The target was the Tat (twin-arginine translocation) pathway signal sequence protein from Halohasta, possibly a single domain of it.

Target sequence: MVRHPISRRSLLATTAAGVAGLAGCTSAGEGDCRTAFDGIATVDISSMEIYDIEAAAGQRLYLNFRRLDGPRASLSVFGPNEESLLRLQNVDRLERVFEVSEPGTYSVVTRNESTDGSGRWETTVTVYRGWCGDVF

Starting nanobody, numbered sequentially along the chain: EVQLVESGGGLVQPGGSLRLSCAASGFTLGRRVLAWFRQAPGKEREFVAESFGSYVLGYGASVVGRFTMSRDDSKNTVYLQMNSLRAEDTAVYYCAANRRSRSSGSYAYWGQGTLVTVSS

The predicted pose of the binder on its target:
């Protein structure tokens, strides 16, 4: 059973290895699917948000980004070895799945490269194995 | 307590080169956003270069192709190699780092700057 809301980076690192997709331990189905974070941030000019996600090999990361107000974002995703998995500019909305082959810390970076003012952006990252009812 | 100390500034002729250093103490560089900015007298601060860890995220339009950002983890130091220098590159150069937190970061830590003068 997943007993904690999985919405914070440090908590996710603690519980990632304990999630099982088989009949054991009452964590089947939705137990294989946790929200690493979900929130709205106001990101000022020349500022950024960095979201670290702990993930194990065989998991997937589902990234959902949308701009609620202000300028569009520069959006990057880095793997555990600081390899670039995604780099986009002027993002209004994005849904993307990443396969996790290398275990460790993945980072989502949202940056305000505009001169137009603060961006109000919503970012959700879901970590899962197999199927995730909250995403699909 | 995070400290960033720039060095390597000085007087150089147009077309010349300099390498600036930014030594960090109180933390390891790690998975942080590090940046170089510059400010010429009477002008607003201008973005120069930015990285996440060892990955360079971008350069300012005025310096792309001439400046290279890098780092040496064993010395906990970030570098800015400046080539083909021009008079308009004259400025105080600043190193900056985000506050490494669980949820967000903006540039919270700044060095005192190092002066670069490009003059014939």
């Amino acid at each position: 059973m997943v007993r904690h809301p999985i919405s914070r980076r440090s908590l996710l690192a603690t519980t990632a290895a304990g999630v099982a997709g088989l009949a054991g331990c009452t964590s089947a189905g939705e137990g294989d699917c946790r929200t690493a974070f979900d929130g709205i941030a106001t990101v000022d000019i020349s500022s950024m948000e960095i979201y670290d996600i702990e993930a194990a090999a065989g998991q997937r990361l589902y990234l959902n980004f949308r701009r609620l107000d202000g300028p569009r974002a520069s959006l990057s995703v880095f793997g555990p070895n600081e390899e670039s998995l995604l780099r986009l500019q002027n993002v209004d909305r994005l849904e993307r799945v990443f396969e996790v082959s290398e275990p460790g810390t993945y980072s989502v970076v949202t940056r305000n490269e505009s001169t137009d003012g603060s961006g109000r952006w919503e970012t959700t990252v879901t970590v899962y194995r197999g199927w995730c009812g909250d995403v699909f | 307590e995070v400290q960033l100390v720039e060095s390597g500034g000085g007087l150089v002729q147009p077309g010349g080169s300099l390498r600036l250093s930014c030594a960090a103490s109180g933390f390891t560089l790690g998975r942080r956003v590090l940046a170089w900015f510059r400010q010429a007298p009477g002008k607003e601060r201008e973005f120069v270069a930015e990285s996440f860890g060892s990955y360079v995220l971008g350069y300012g339009a005025s310096v792309v192709g001439r400046f290279t950002m890098s780092r040496d983890d064993s010395k906990n130091t970030v570098y800015l190699q400046m080539n083909s220098l021009r008079a308009e590159d004259t400025a105080v150069y600043y190193c900056a780092a985000n506050r490494r937190s669980r949820s967000s970061g903006s540039y919270a830590y700044w060095g005192q700057g190092t002066l670069v003068t490009v003059s014939s």

All structures and outcomes here were computed predictions, and none was measured in the lab.

The first mutant combined L57M in CDR2 with R102G in CDR3 and was predicted to stabilize the complex. Methionine kept the leucine's contact with target F78 and its backbone hydrogen bond to target R87, but no longer lay against target R111. Position 102 stayed peripheral, grazing target I50 before and target M48 and E49 after. These contacts did not explain the gain, and both changes entered the reference.

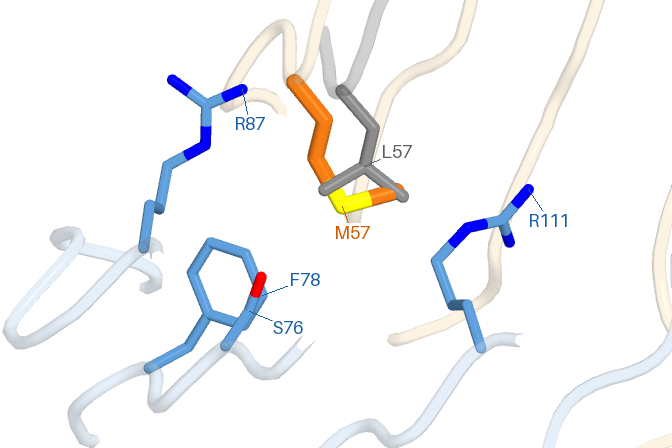
L57M near target S76, F78, R87 and R111, with the old side chain gray, the new one orange and target residues blue. Each close-up shows one of several predicted models, with close polar atoms joined by dashes; the discussion ignores those that don't recur across predictions.

With S104Y and S106V in CDR3, predicted affinity stayed about level. Either residue at 104 only brushed target S47. Valine gave up the hydrogen bond from S106 to the backbone of target S46 and sat more loosely against target S46 and S47, suggesting that these contacts contributed little. The reference was kept.

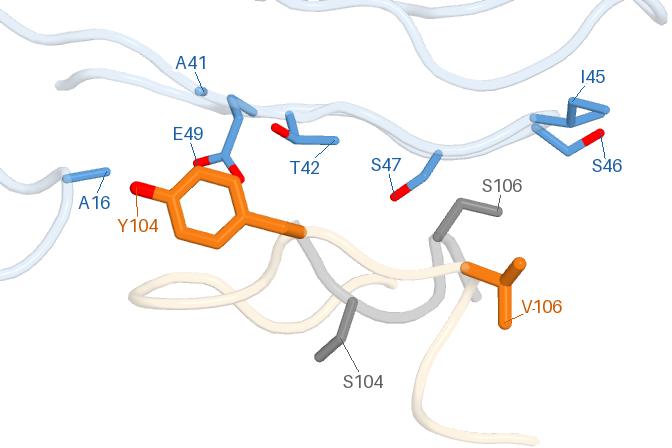
S104Y and S106V near target S46, S47 and E49.

F52M in CDR2 was predicted to impair binding severely. The phenylalanine had rested on target F78, S107 and V109, a largely nonpolar strand surface, and the mutant could not be placed reliably. A flexible methionine probably could not replace the broad, rigid ring.

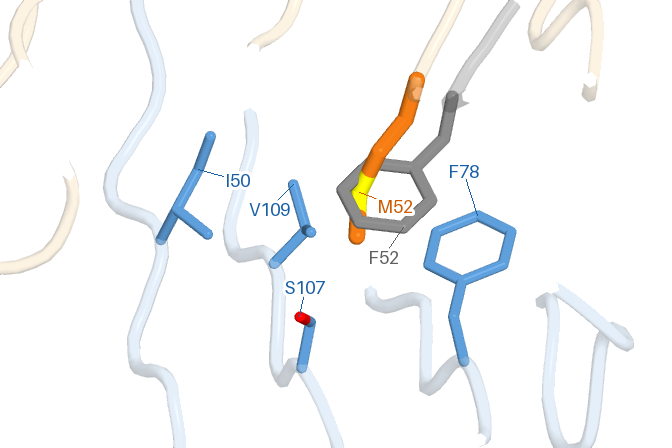
F52M with target I50, F78, S107 and V109.

Pairing F52L with S103D in CDR3 also made predicted binding far weaker. The ring at 52 was again removed, and S103 had made a backbone hydrogen bond to target S47. No dependable binding mode emerged. Losing the ring may have been enough, as with F52M, but the changes were not separated. Neither mutant at 52 was retained.

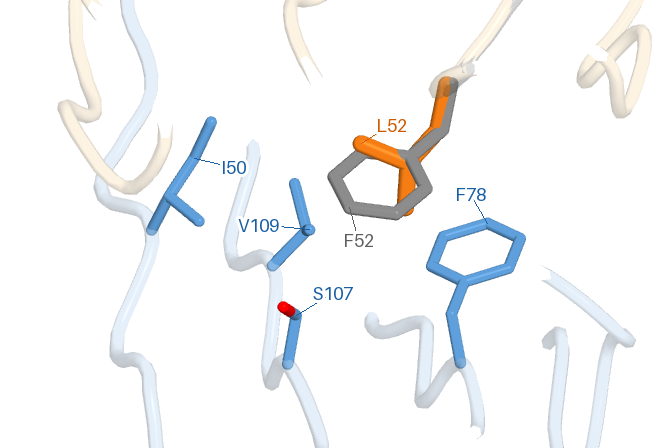
F52L laid onto the earlier design's pose, with target I50, F78, S107 and V109.

Predicted affinity fell with M57L, which restored the starting leucine. Contact with target R111 returned alongside those with target F78 and R87, but the pose shifted and binder R100 lost its salt bridge to target D52. The unbranched methionine apparently allowed a better overall fit, and it stayed in the reference.

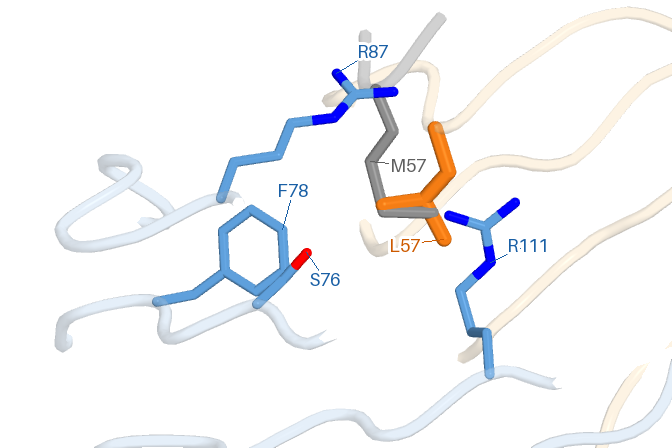
M57L with target S76, F78, R87 and R111.

Y55D in CDR2 together with S106D was predicted to destabilize the complex greatly. Y55 had lain against target F78, S84 and R87, while S106 had bonded to the backbone of target S46. The mutant's placement was too uncertain to give new contacts. Lost ring packing or added negative charge near an acidic surface could have been responsible, and both changes were dropped.

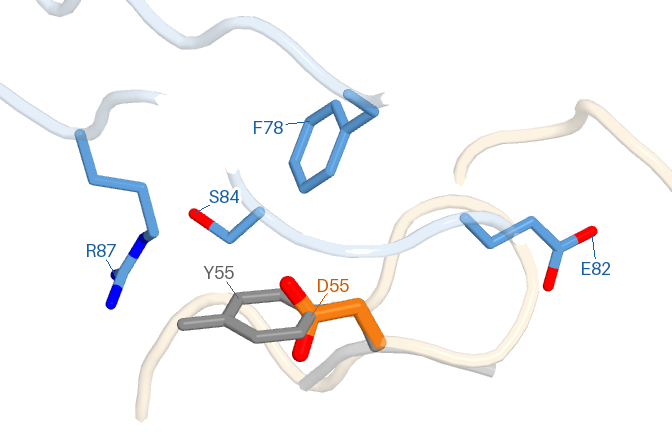
Y55D laid onto the earlier design's pose, with target F78, E82, S84 and R87.

G30R in CDR1 with Y55H gave stronger predicted binding. G30 had only skimmed target E82, whereas arginine hydrogen-bonded to the backbone of target P80. Histidine kept a ring against target F78 and traded contacts with target S84 and R87 for a hydrogen bond to the E82 backbone.

The pose also shifted. Binder R31 took over the salt bridge to target D52 from binder R100 and gained a backbone hydrogen bond to target E82, and binder E50 met target M48. Binder F52 left target V109, and M57 lost its bond to target R87. A better hold on the target's loop from G79 to E82 may have outweighed these losses, though neither change could be credited alone. This mutant became the reference.

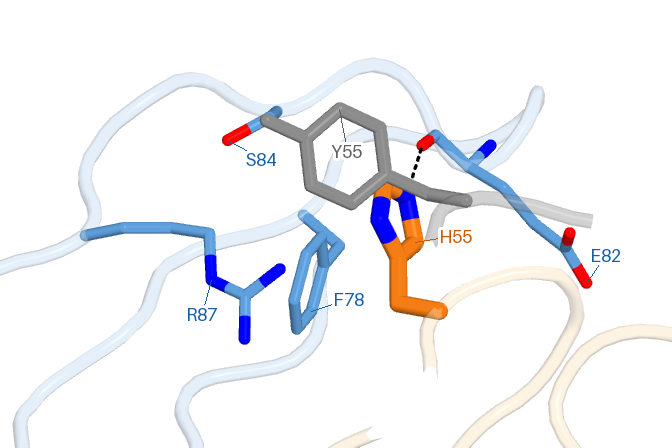
Y55H with target F78, E82, S84 and R87.

G53N in CDR2 left predicted binding essentially unchanged. Asparagine leaned on target E82, which glycine had hardly reached, and binder R30 gained a salt bridge to it. However, binder D73 came close to that same negative charge, and binder R31 lost hydrogen bonds to target G79, E82 and T105. Gains and losses seemed to cancel, and the change was not kept.

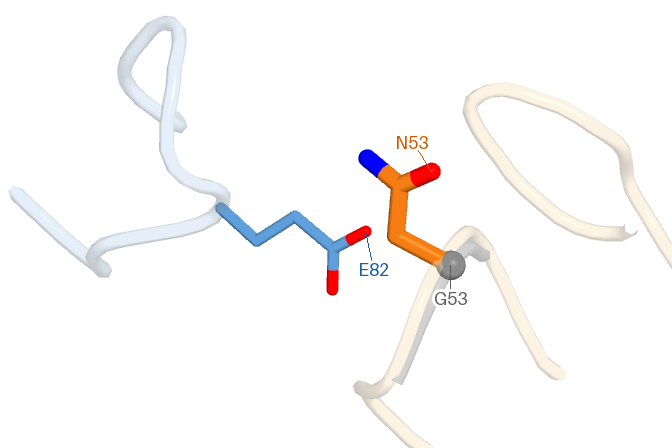
G53N beside target E82.

S54R in CDR2 was predicted to improve binding. Serine had hydrogen-bonded to target E82 through both backbone and side chain. Arginine kept the backbone bond, lay along E82, formed a salt bridge with it and bonded to the backbones of target N81 and E82. A long, positive hydrogen-bond donor plausibly suited this acidic loop, and R54 joined the reference.

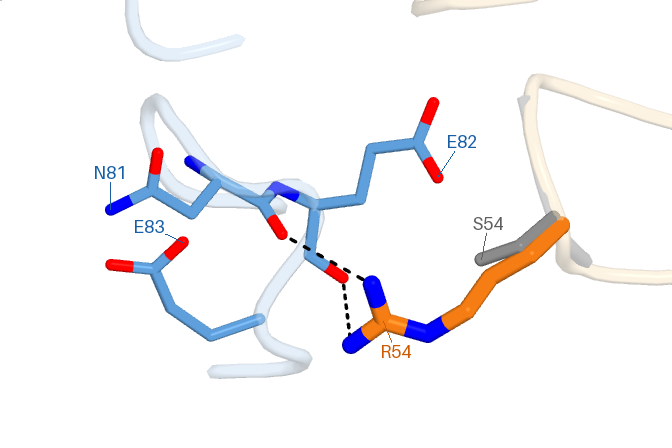
S54R with target N81, E82 and E83.

Predicted affinity rose with S106K. By now serine made no persistent target contact, and neither did lysine, so contacts offered no explanation. Longer-range attraction to the acidic target was one possibility, and would fit the earlier valine and aspartate mutants, although both carried a second change. K106 was carried forward.

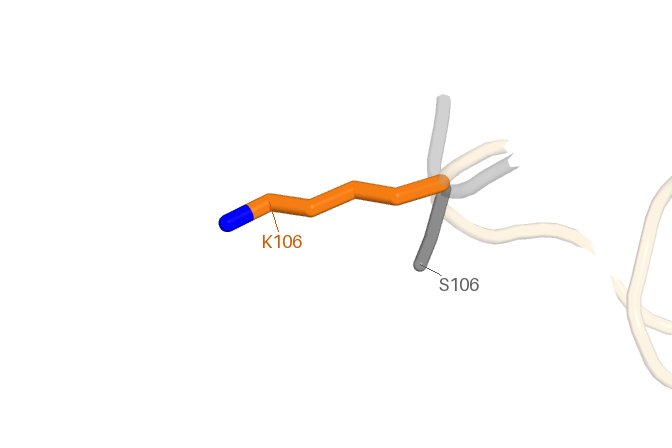
S106K, with no target residue close enough to be drawn.

V33L in CDR1 caused a large fall in predicted affinity. Leucine kept the valine's contact with target M48 and added target I50, while binder M57 picked up target R111. No lost contact accounted for the result, but the larger side chain may have crowded a snug site. Valine was retained.

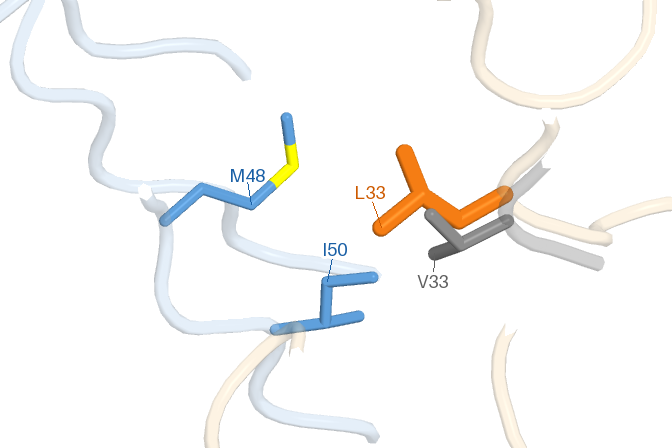
V33L with target M48 and I50.

Predicted binding was much weaker when R31L in CDR1 was combined with F52I. Leucine touched target F78 and E82 and kept the backbone bond to E82, but lost the arginine's salt bridge to target D52 and its hydrogen bonds to target G79, T105 and S107. Isoleucine reached only target M48, where the ring had covered target I50, F78 and S107. In the shifted pose, binder R30 took over the bonds to G79 and T105, while binder E50 and M57 left target M48. Either change could have done the damage, and both were discarded.

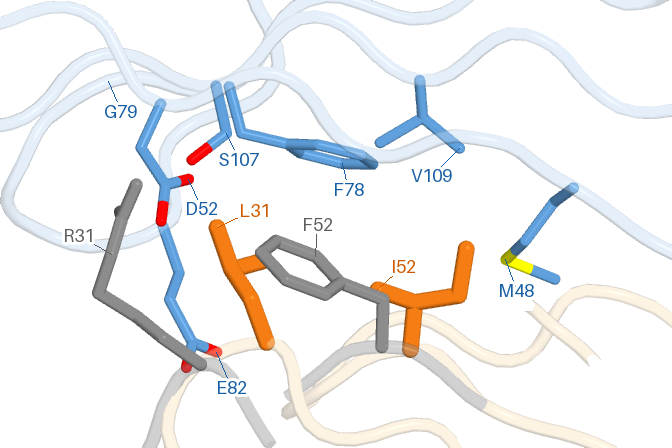
R31L and F52I with target M48, D52, F78, G79, E82, S107 and V109.

S51R in CDR2 was predicted to destabilize the complex substantially. Serine had just grazed target M48, and arginine found no lasting partner. Despite some added packing elsewhere, binder R31 lost its salt bridge to target D52 and its hydrogen bond to target S107. The bulky residue probably disturbed the neighbouring loops, and the reference stood.

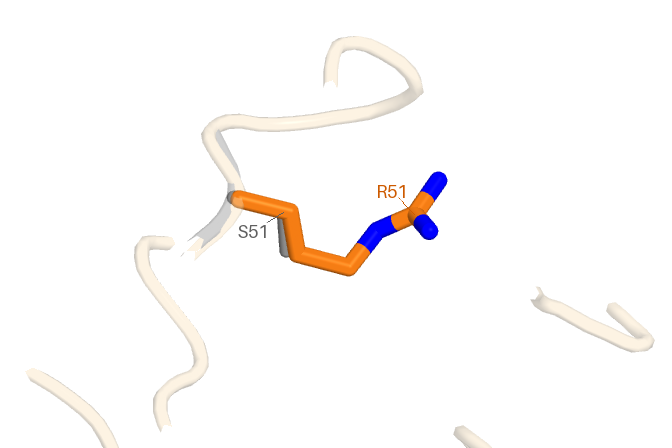
S51R, with no target residue near enough to be shown.

With M57H, predicted affinity dropped sharply. In the current reference, methionine lay across target M48, F78 and V109 and made a backbone hydrogen bond to target R111. The mutant yielded no trustworthy pose, perhaps because a rigid, polar ring fitted this nonpolar patch poorly.

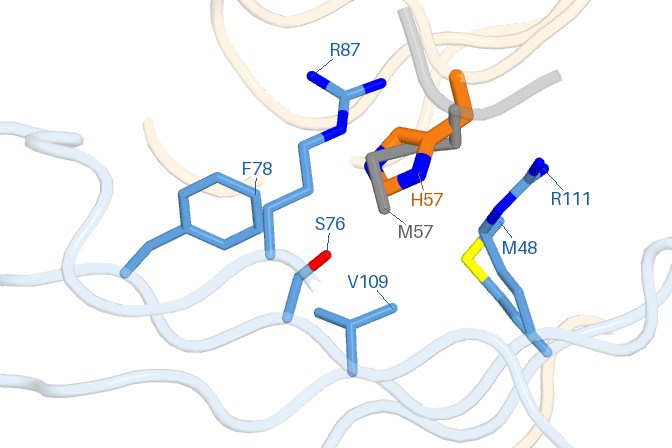
M57H with target M48, F78, V109 and R111.

M57D was likewise predicted to impair binding heavily, again leaving the placement uncertain. A short, charged aspartate was unlikely to replace methionine against target M48, F78 and V109, even with target R111 nearby. M57 remained in the reference.

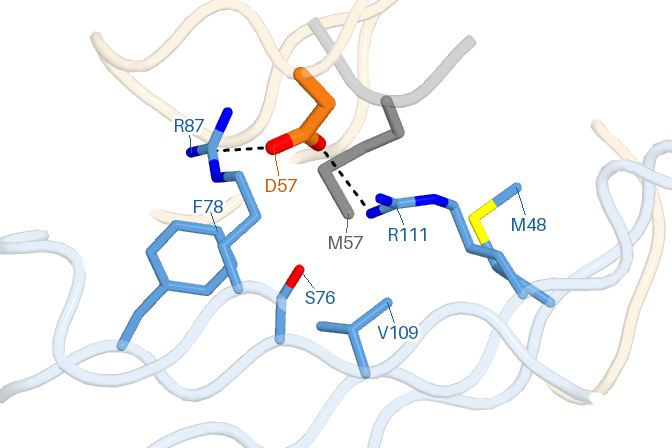
M57D with target M48, F78, V109 and R111.

R31H made predicted binding far weaker. Histidine retained hydrogen bonds to target G79, E82 and S107, still touched target T105 and added a bond to the P80 backbone. It lost the salt bridge to target D52 and the bond to the T105 backbone. With so much preserved, arginine's reach and charge appeared to be what mattered, and it was kept.

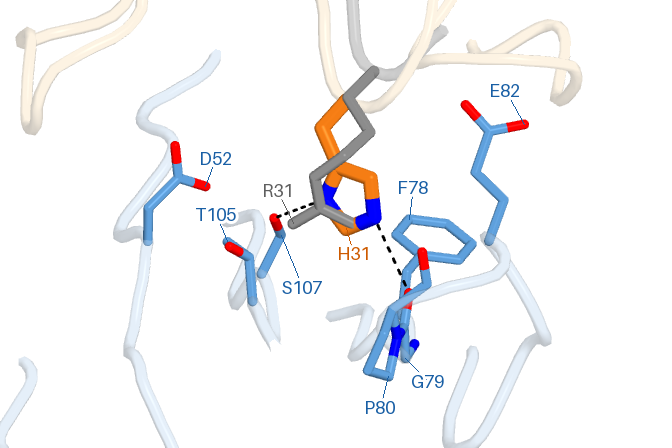
R31H with target D52, F78, G79, P80, E82, T105 and S107.

Together, M57V and G102W were predicted to destabilize the complex markedly. Valine touched only target R111, giving up methionine's backbone bond and its contacts with target M48, F78 and V109. Tryptophan settled against target F37 and Y51, whereas glycine had brushed target I50 and D52. The loss at 57 fitted the other results there, but harm from tryptophan could not be excluded. Neither change was adopted.

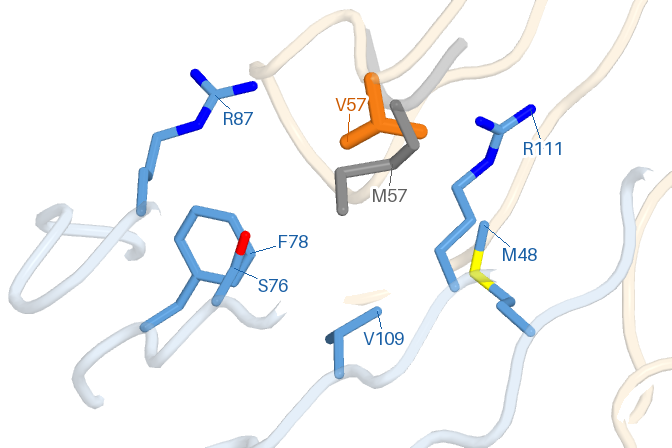
M57V with target M48, F78, V109 and R111.

The best design was therefore the reference reached at S106K, carrying G30R, S54R, Y55H, L57M, R102G and S106K. Its predicted binding was far stronger than the starting nanobody's, and its interface was modelled with confidence.

Final sequence: EVQLVESGGGLVQPGGSLRLSCAASGFTLRRRVLAWFRQAPGKEREFVAESFGRHVMGYGASVVGRFTMSRDDSKNTVYLQMNSLRAEDTAVYYCAANRRSGSSGKYAYWGQGTLVTVSS

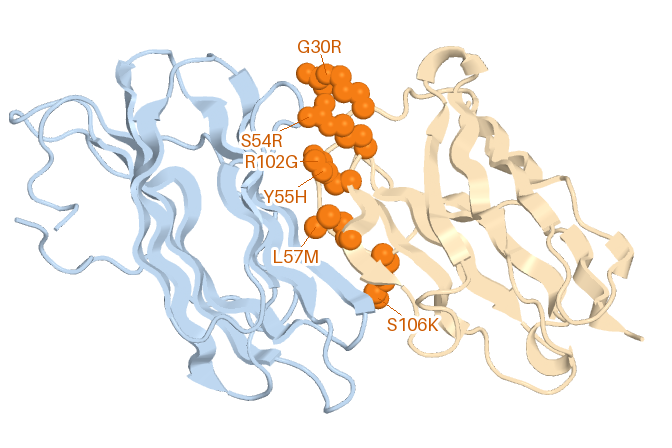
The whole final complex, with the target pale blue, the binder pale orange and side chains that differ from the start as orange spheres.

Against this target, the predictions favored covering the nonpolar strand face of M48, I50, F78 and V109 with closely fitted binder side chains: phenylalanine at 52, flexible methionine at 57 and a small valine at 33, with a ring at 55 against target F78. Around that patch they favored complementary charges. Binder R31 reached target D52 and nearby hydrogen-bond acceptors, binder R54 and framework R71 engaged the loop at target E82, and binder E50 paired with target R111. Lysine at binder 106 was also favored, without a direct contact.

The predictions argued against replacing binder R31, F52 or M57, and against added bulk at binder 33 or 51. Every mutant that introduced aspartate fared badly, although only M57D tested it alone. Extra contacts or positive charge did not suffice, particularly when they cost R31 its network of bonds.